Shaping a nanobody against a Sphingomonas DUF4892 protein

The target, a DUF4892 domain-containing protein from Sphingomonas: MVLTLAAAALLNAAAAQSLISTDQLPNLFIAACFDGSVRMSGGDATPIPFSELPAALRRRLGSPSAAKVWKLRGGDPSYLYLLDYAGRSNPKICGVAAENMALRSASAVVETRLYGRPASAELAKSTEWLNVAQGYKALATRAGGYTILQVNWLAPKLAEVPQTQ

The starting binder, a 120-residue nanobody: QVQLQESGGGLVQAGGSLRLSCAASGSIGPIIAVGWYRQAPGKQRELVAAIITGRPPEYANSVKGRFTISRDNAANTVYLQMNSLKPEDTAVYYCNVLQDVTEFIVFAYWGQGTQVTVSS

The predicted pose of the binder on its target:
Amino acid sequence: MVLTLAAAALLNAAAAQSLISTDQLPNLFIAACFDGSVRMSGGDATPIPFSELPAALRRRLGSPSAAKVWKLRGGDPSYLYLLDYAGRSNPKICGVAAENMALRSASAVVETRLYGRPASAELAKSTEWLNVAQGYKALATRAGGYTILQVNWLAPKLAEVPQTQ
Amino acid sequence: QVQLQESGGGLVQAGGSLRLSCAASGSIGPIIAVGWYRQAPGKQRELVAAIITGRPPEYANSVKGRFTISRDNAANTVYLQMNSLKPEDTAVYYCNVLQDVTEFIVFAYWGQGTQVTVSS
């Protein structure tokens, strides 16, 4: 039955294209938050308001002045978020949170990507990465049933700096 | 919240010295790093010197051996001693303080800047 074989092949191809694998979430974090090269399609993620982010995450993120949040397609709850905060301190926060992302393997991926090569055995256990020269602090942690990969961008407010004469 | 006030900038001849100060006031919470950055006209901001709490000071390669960062925790003040100044050190210098506000949010506080001009 030619129709039966074609239908099975199409269903398999569609299923393979529609899920973000949990083991790819650390790579998504780097691509979205450091490289700025990720494009989120409607098949990969659904935009949601900040108020629909789980309460356990919202309690830790406070009250951002602007938010872009996506619920990621996958078997388990997972989210990508970009947050801004008002005031003289103006961090930008970019993060990925997921219920079943393994903290230690996620930390190892982040460390490898941030150093540009495999970290030493001593550095493979880091859960915080502070880079004062590039102006960021990244972290990996578990909170409220989620594994969280997050970066705070710590850039100055250049709009308040006079242009040079 | 934390307010930062820089002072000590000005005009100096090449080979001279300046000492920048950054006084912090307001709601002083746990500080994880303090530092000095600079921005010259038409250039991106660059790190000059920083102290990450619990670590030795770090410096941009262009200022090593000439500049010294220090902090006085009792006075909530960060200093930058700038010796053997060169014309390429001409920039607006910004003080920066990184503070843990929550487990997830690290706030960066910036001063308004102080101009350093090194004439040849």
């Amino acid at each position: 039955m030619v129709l039966t074989l074609a239908a099975a092949a199409l269903l398999n191809a569609a299923a393979a294209q529609s899920l973000i694998s949990t083991d790819q979430l650390p790579n998504l974090f780097i691509a979205a938050c450091f490289d700025g090269s990720v494009r989120m399609s409607g098949g990969d993620a659904t935009p949601i308001p900040f108020s629909e982010l789980p309460a356990a995450l919202r309690r830790r993120l406070g009250s951002p002045s602007a938010a872009k949040v996506w619920k990621l397609r996958g078997g388990d709850p997972s989210y990508l978020y970009l947050l801004d905060y008002a005031g003289r301190s103006n961090p930008k926060i970019c993060g990925v949170a997921a219920e079943n992302m393994a903290l230690r393997s996620a930390s190892a991926v982040v460390e490898t990507r941030l150093y540009g090569r495999p970290a030493s055995a001593e550095l493979a256990k880091s859960t915080e990465w502070l880079n004062v020269a590039q102006g960021y602090k990244a972290l990996a942690t578990r909170a409220g049933g989620y594994t969280i990969l997050q970066v705070n961008w710590l850039a100055p407010k250049l709009a308040e700096v006079p242009q040079t004469q | 919240q934390v307010q930062l006030q820089e002072s000590g900038g000005g005009l100096v001849q090449a080979g001279g010295s300046l000492r920048l100060s950054c006084a912090a006031s307001g709601s002083i919470g746990p500080i994880i790093a303090v530092g000095w950055y600079r921005q010259a006209p038409g250039k991106q901001r660059e790190l000059v010197a920083a102290i990450i709490t619990g670590r030795p000071p770090e410096y941009a390669n262009s200022v090593k051996g000439r500049f010294t960062i220090s902090r006085d925790n009792a006075a909530n003040t960060v200093y930058l001693q700038m010796n053997s100044l060169k014309p390429e050190d001409t920039a607006v210098y910004y003080c920066n303080v990184l503070q843990d506000v929550t487990e997830f949010i690290v706030f960066a506080y910036w001063g308004q800047g102080t101009q350093v001009t090194v004439s040849s």

The target site spans helical R60 and L61, strand residues including E128, L130, K137, L139, I148, Q150 and N152, and loops around S89, V132 and L154. The binder meets it mainly through CDR3, with CDR2 and framework residues near target V132. Numbering runs sequentially along each chain, not by an antibody scheme.

Every structure and binding outcome here is computed, not measured. Each design is made from, and compared with, the best so far, called the parent.

Is predicted binding lower or higher after A50P in CDR2 with I105L and V106R in CDR3? Much lower. In the parent, binder A50 rests on target V132, I105 on target L61, Y85 and I93, and V106 on target K137 and N152. An arginine beside K137 might be repelled, but the design has no reliable pose and no mutation can be singled out.

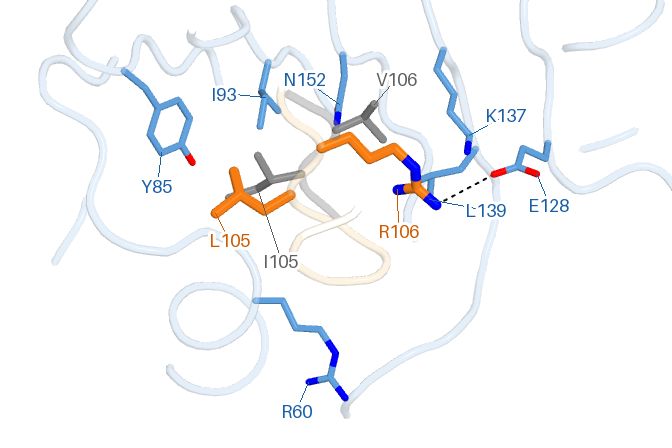
I105L and V106R near target Y85, I93, K137 and N152, with old side chains gray, new ones orange and target residues blue. In every panel, a dashed line is a polar contact in that particular model; only those that persist from model to model count as bonds in the text.

How would you characterise the outcome of E58Y in CDR2 with T102W and E103Q in CDR3? Predicted binding is severely impaired. The original residues only graze target V132, R60 and L139, respectively. Such light contacts do not explain the loss, and the design cannot be placed with confidence.

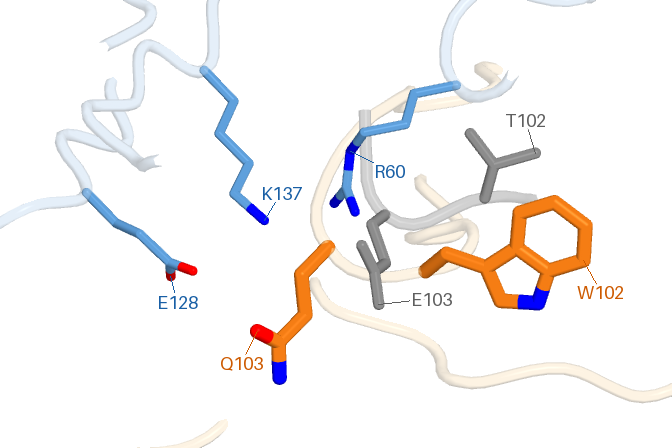
E103Q and T102W with target R60, E128 and K137.

What does T102N alone do to recognition of the target? Predicted recognition improves. The threonine hardly reaches target R60, whereas asparagine hydrogen-bonds to its backbone, and binder F104 gains contact with target L139. The longer polar side chain probably helps secure this end of CDR3. This design becomes the parent.

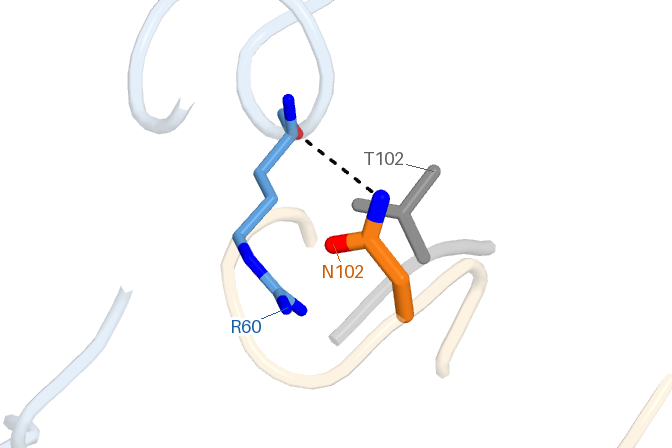
T102N beside target R60.

How should a design with D100R, F104L and F107T, all in CDR3, rank against the parent? Above it in predicted binding. Position 100 trades a salt bridge with target K137 for one with target E128, although K137's like charge stays close. Binder L104 keeps the phenylalanine's contacts with target R60, L61 and I148 and its backbone hydrogen bonds to target Q150 and N152. Position 107 shifts from target P91 to S89 and N90, and binder E103 gains a salt bridge with target R60. The credit cannot be divided, and all three mutations carry forward.

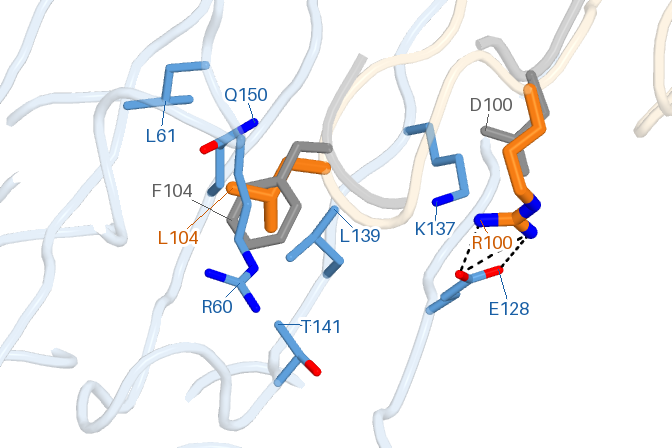
F104L and D100R with target R60, L61, E128 and K137.

Does I105Y lower or raise predicted binding? It lowers it. Tyrosine keeps target L61 and I93 and exchanges P91 for Y85. Nearby, binder T106's position, still valine here, loses its backbone hydrogen bond to target N152, while binder T107 and Y109 lose contact with target N90 and S89. The larger ring seems to displace the rest of the loop.

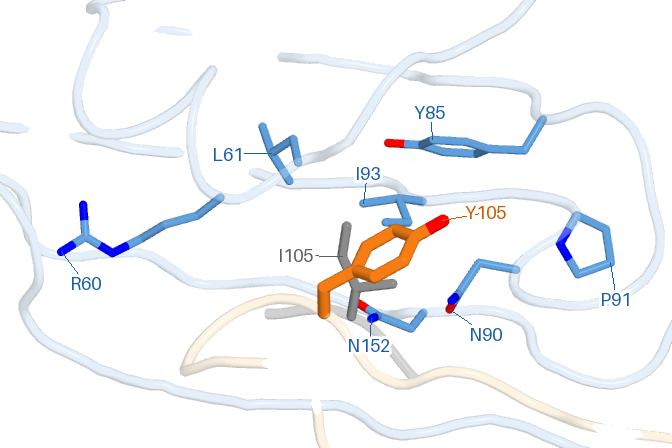
I105Y among target L61, Y85, P91 and I93.

What is the binding outcome of I52M, E103W and L104T? Predicted binding is badly impaired, with no dependable pose. In the parent, binder I52 lies against target L130 and V132. Tryptophan cannot keep binder E103's salt bridge to target R60, and threonine offers target L61 and I148 less nonpolar surface than leucine does. Any of these changes could contribute.

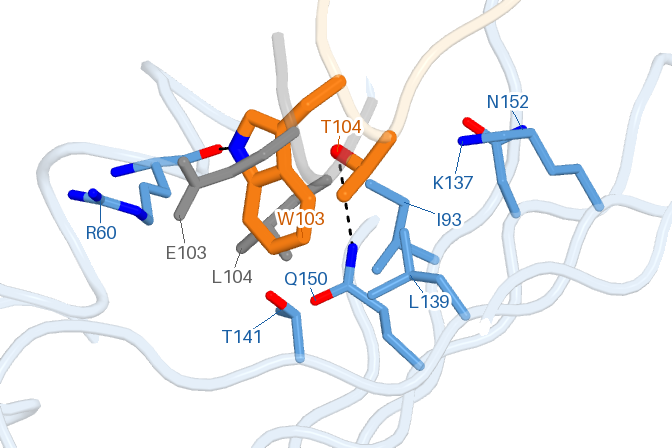
L104T and E103W near target R60, L139, Q150 and N152.

How is recognition affected by L98I, V106T and A108V in CDR3? It is predicted to improve. Threonine resembles valine in shape but has a hydroxyl, and binder T106 now hydrogen-bonds to target K137 while also touching target N152 and L154. Binder V108 keeps the backbone bond to target S89 and the contact with L154, and adds A155. Binder I98 retains target L154 but leaves L130, which binder I32 picks up. A closer fit around L154 and a polar partner for K137 plausibly help, though neither is tested alone. All three mutations join the parent.

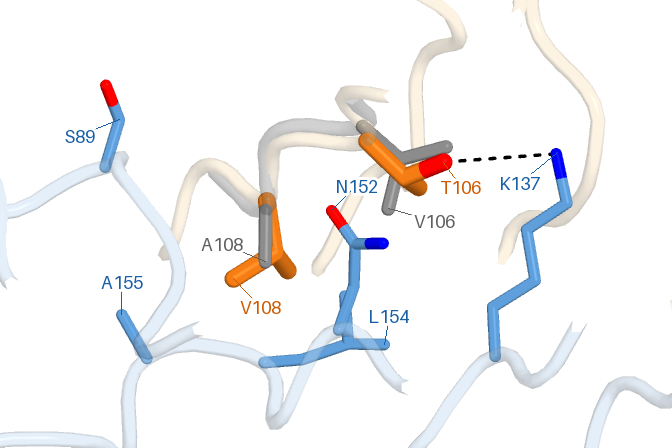
V106T and A108V with target S89, K137, N152, L154 and A155.

Where does A50G rank against this parent? Below it in predicted binding. Glycine lacks the methyl group that rests on target V132, and binder L47 loses its contact with V132 too. Even a small side chain appears to matter in this nonpolar patch.

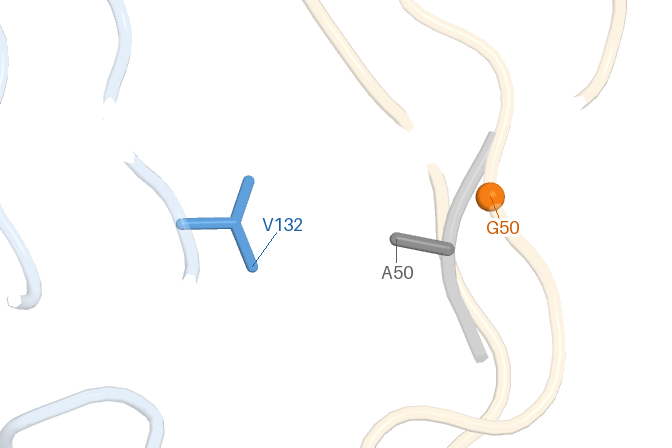
A50G next to target V132.

Is binding predicted to be lower or higher after A33P in CDR1 with R100S and T106G? Far lower, and the pose shifts. Binder S100 loses the salt bridge to target E128, G106 loses the hydrogen bonds to target K137 and N152, and P33 gives up faint contacts with target L130 and V132. Framework Y37 also lets go of the target V132 backbone. Stripping the well-connected side chain at 106 is a plausible cause, but it is not isolated.

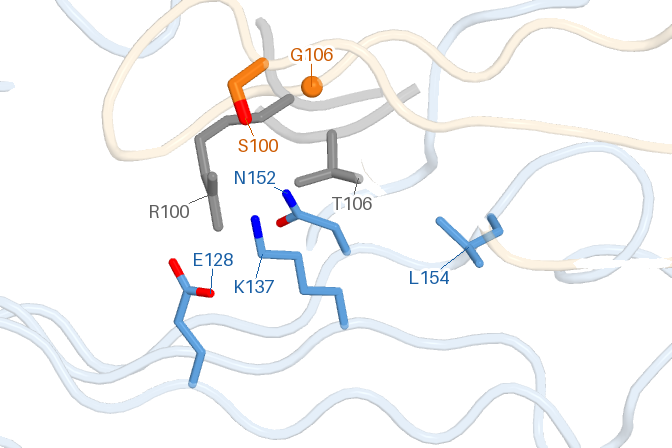
T106G and R100S with target E128, K137, N152 and L154.

How would you describe binding after L104R, I105V and Y109H? It is predicted to be greatly impaired, and the pose is uncertain. In the parent, binder L104 and I105 both press on target L61, and Y109 touches target S89. Arginine would bring positive charge to a largely nonpolar spot beside target R60, a possible but unproven reason.

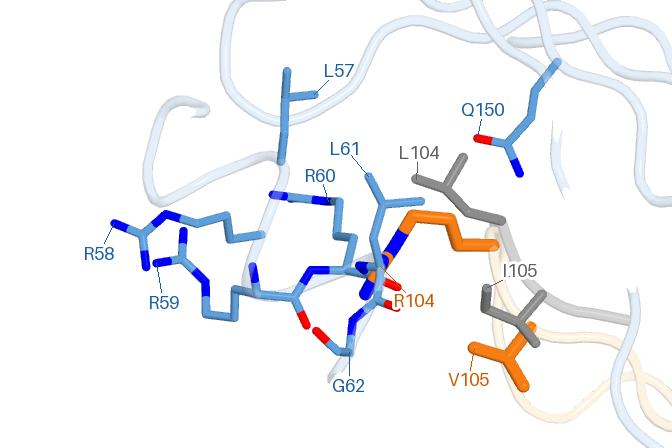
L104R and I105V, overlaid on the parent's pose, near target R60, L61 and Q150.

What effect does R55K in CDR2 have on recognition? Predicted recognition looks essentially the same. Arginine only brushes target L130, and lysine makes no lasting contact. This charge-preserving change at the rim seems to matter little, and the parent stays.

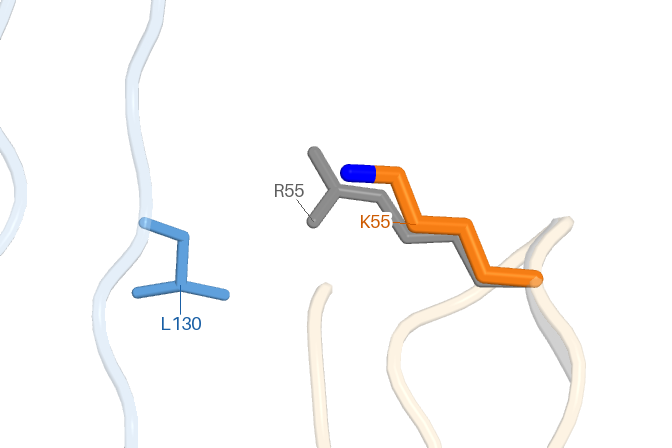
R55K near target L130.

How does a design with E58F, E103A and I105S compare with the parent? It falls far below in predicted binding and finds no convincing pose. Binder E58 only skims target V132, but alanine removes binder E103's salt bridge to target R60, and serine replaces the nonpolar side chain against target L61 and P91. The separate costs are unknown.

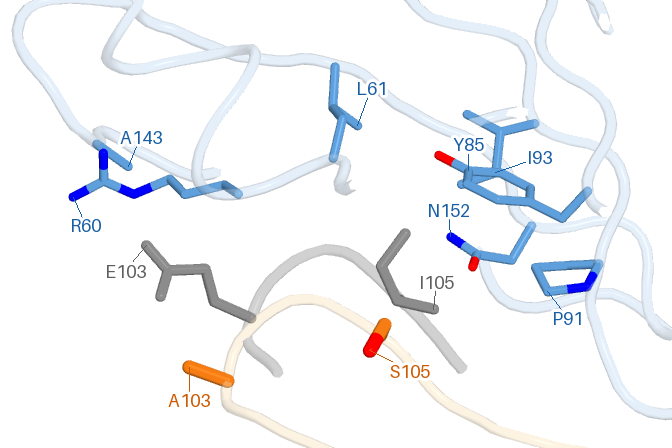
I105S and E103A, overlaid on the parent's pose, near target R60, L61 and P91.

Does predicted binding go down or up with L104N? Down. Asparagine keeps the backbone bonds and adds hydrogen bonds to target R60 and Q150, but loses leucine's contacts with target L61, L139 and I148. The new bonds apparently do not repay the cost of putting a polar amide in nonpolar surroundings.

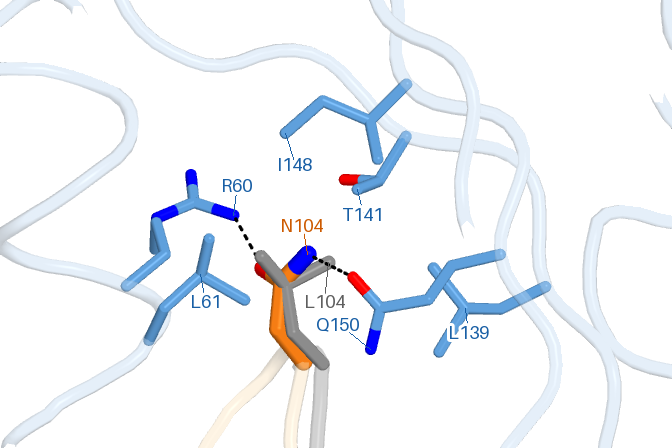
L104N among target R60, L61, L139, I148 and Q150.

What becomes of binding with T107G? It is predicted to be strongly impaired. Threonine sits against target S89 and N90, whereas glycine scarcely touches S89. Despite some new contacts nearby, binder I105 loses target P91 and T106 loses its backbone bond to target N152. Glycine's flexibility may unsettle the surrounding loop.

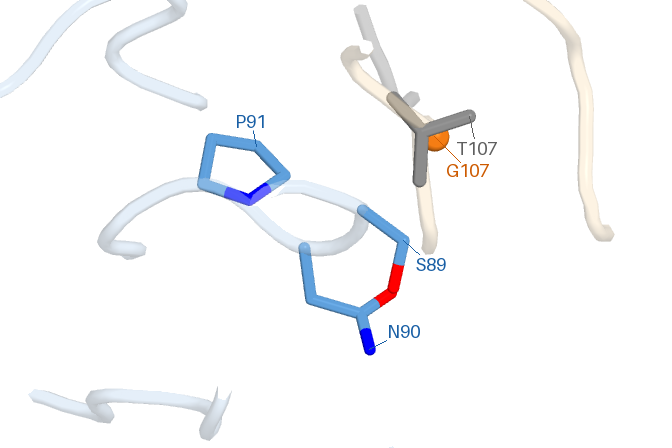
T107G beside target S89, N90 and P91.

How well is the target recognised after I32L in CDR1, I52Y in CDR2 and V108I in CDR3? Predicted recognition suffers. Position 32 moves from target L130 to K137, and binder I108 keeps valine's contacts. Binder Y52 adds a hydrogen bond to the target V132 backbone, and binder Y37 and I98 gain contact with V132, but L47 and A50 lose it. The tyrosine may crowd this patch, although the other mutations could share the blame.

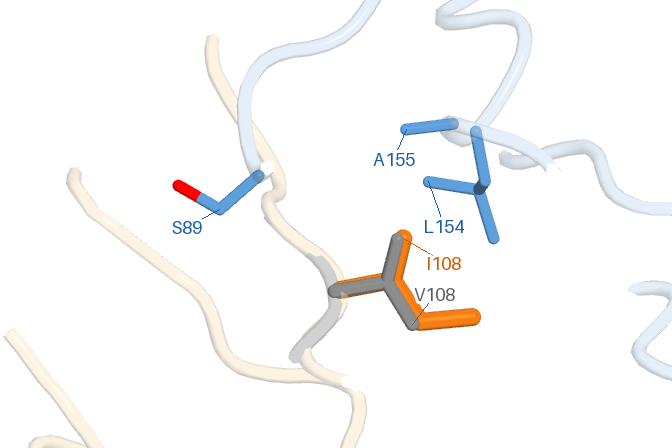
V108I with target S89, L154 and A155.

Where does a design with R100A, L104V and Y109H stand? About level with the parent in predicted binding. Binder A100 has no bridge to target E128. Binder V104 keeps target R60 and the backbone bonds but leaves L61, L139 and I148, while H109 still touches target S89. The contacts do not explain why these losses cost so little, though alanine does remove a like charge near target K137. The parent is kept.

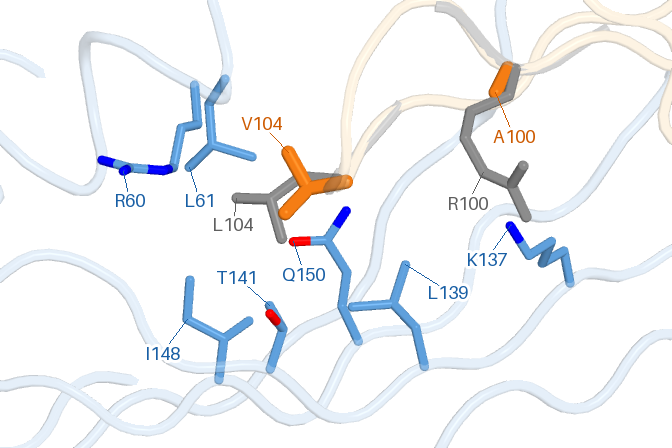
L104V and R100A near target R60, L61, K137 and I148.

Is predicted binding lower or higher after T107Y? Lower. Tyrosine keeps target S89 and N90, reaches P91 and hydrogen-bonds to N90. However, binder I105 loses target P91, and T106 loses its backbone bond to target N152. The ring seems to gain its contacts at its neighbours' expense.

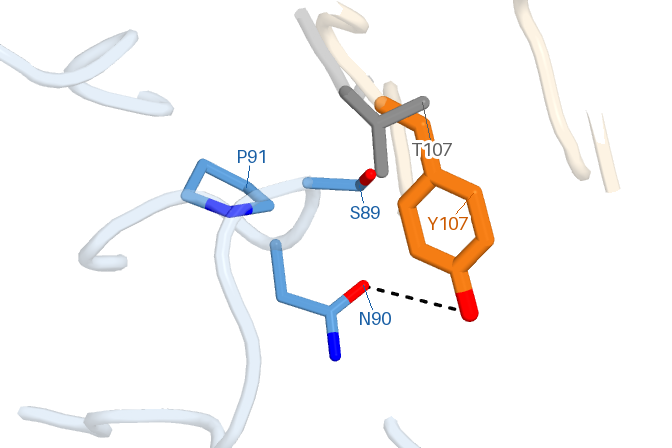
T107Y beside target S89, N90 and P91.

The best design carries L98I, D100R, T102N, F104L, V106T, F107T and A108V, all in CDR3. Its predicted binding is far better than the start's, and its interface is modelled with confidence.

Its sequence is: QVQLQESGGGLVQAGGSLRLSCAASGSIGPIIAVGWYRQAPGKQRELVAAIITGRPPEYANSVKGRFTISRDNAANTVYLQMNSLKPEDTAVYYCNVIQRVNELITTVYWGQGTQVTVSS

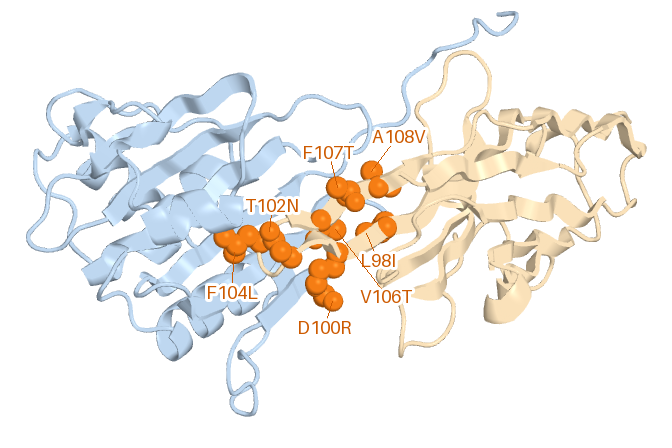
The final complex, with the target pale blue, the binder pale orange and side chains that differ from the start as orange spheres.

The predictions favor a binder whose residues 102 to 108 carry the interface, with backbone hydrogen bonds to target Q150, N152 and S89. They favor asparagine at 102 for the target R60 backbone, a nonpolar side chain such as leucine at 104, isoleucine at 105 against target L61 and P91, and compact threonine at 107. Threonine at 106 for target K137 and valine at 108 near target L154 are supported only as part of a group. Glutamate at 103 seems worth keeping for target R60, though it is never changed alone, while the salt bridge from 100 appears dispensable.

Outside CDR3, the predictions favor keeping binder L47, A50 and I52 around target V132. They disfavor glycine at 50 or 107, tyrosine at 105 or 107, and asparagine at 104. Extra hydrogen bonds are no guarantee of better predicted binding when they displace nonpolar contacts or the loop's backbone pairing.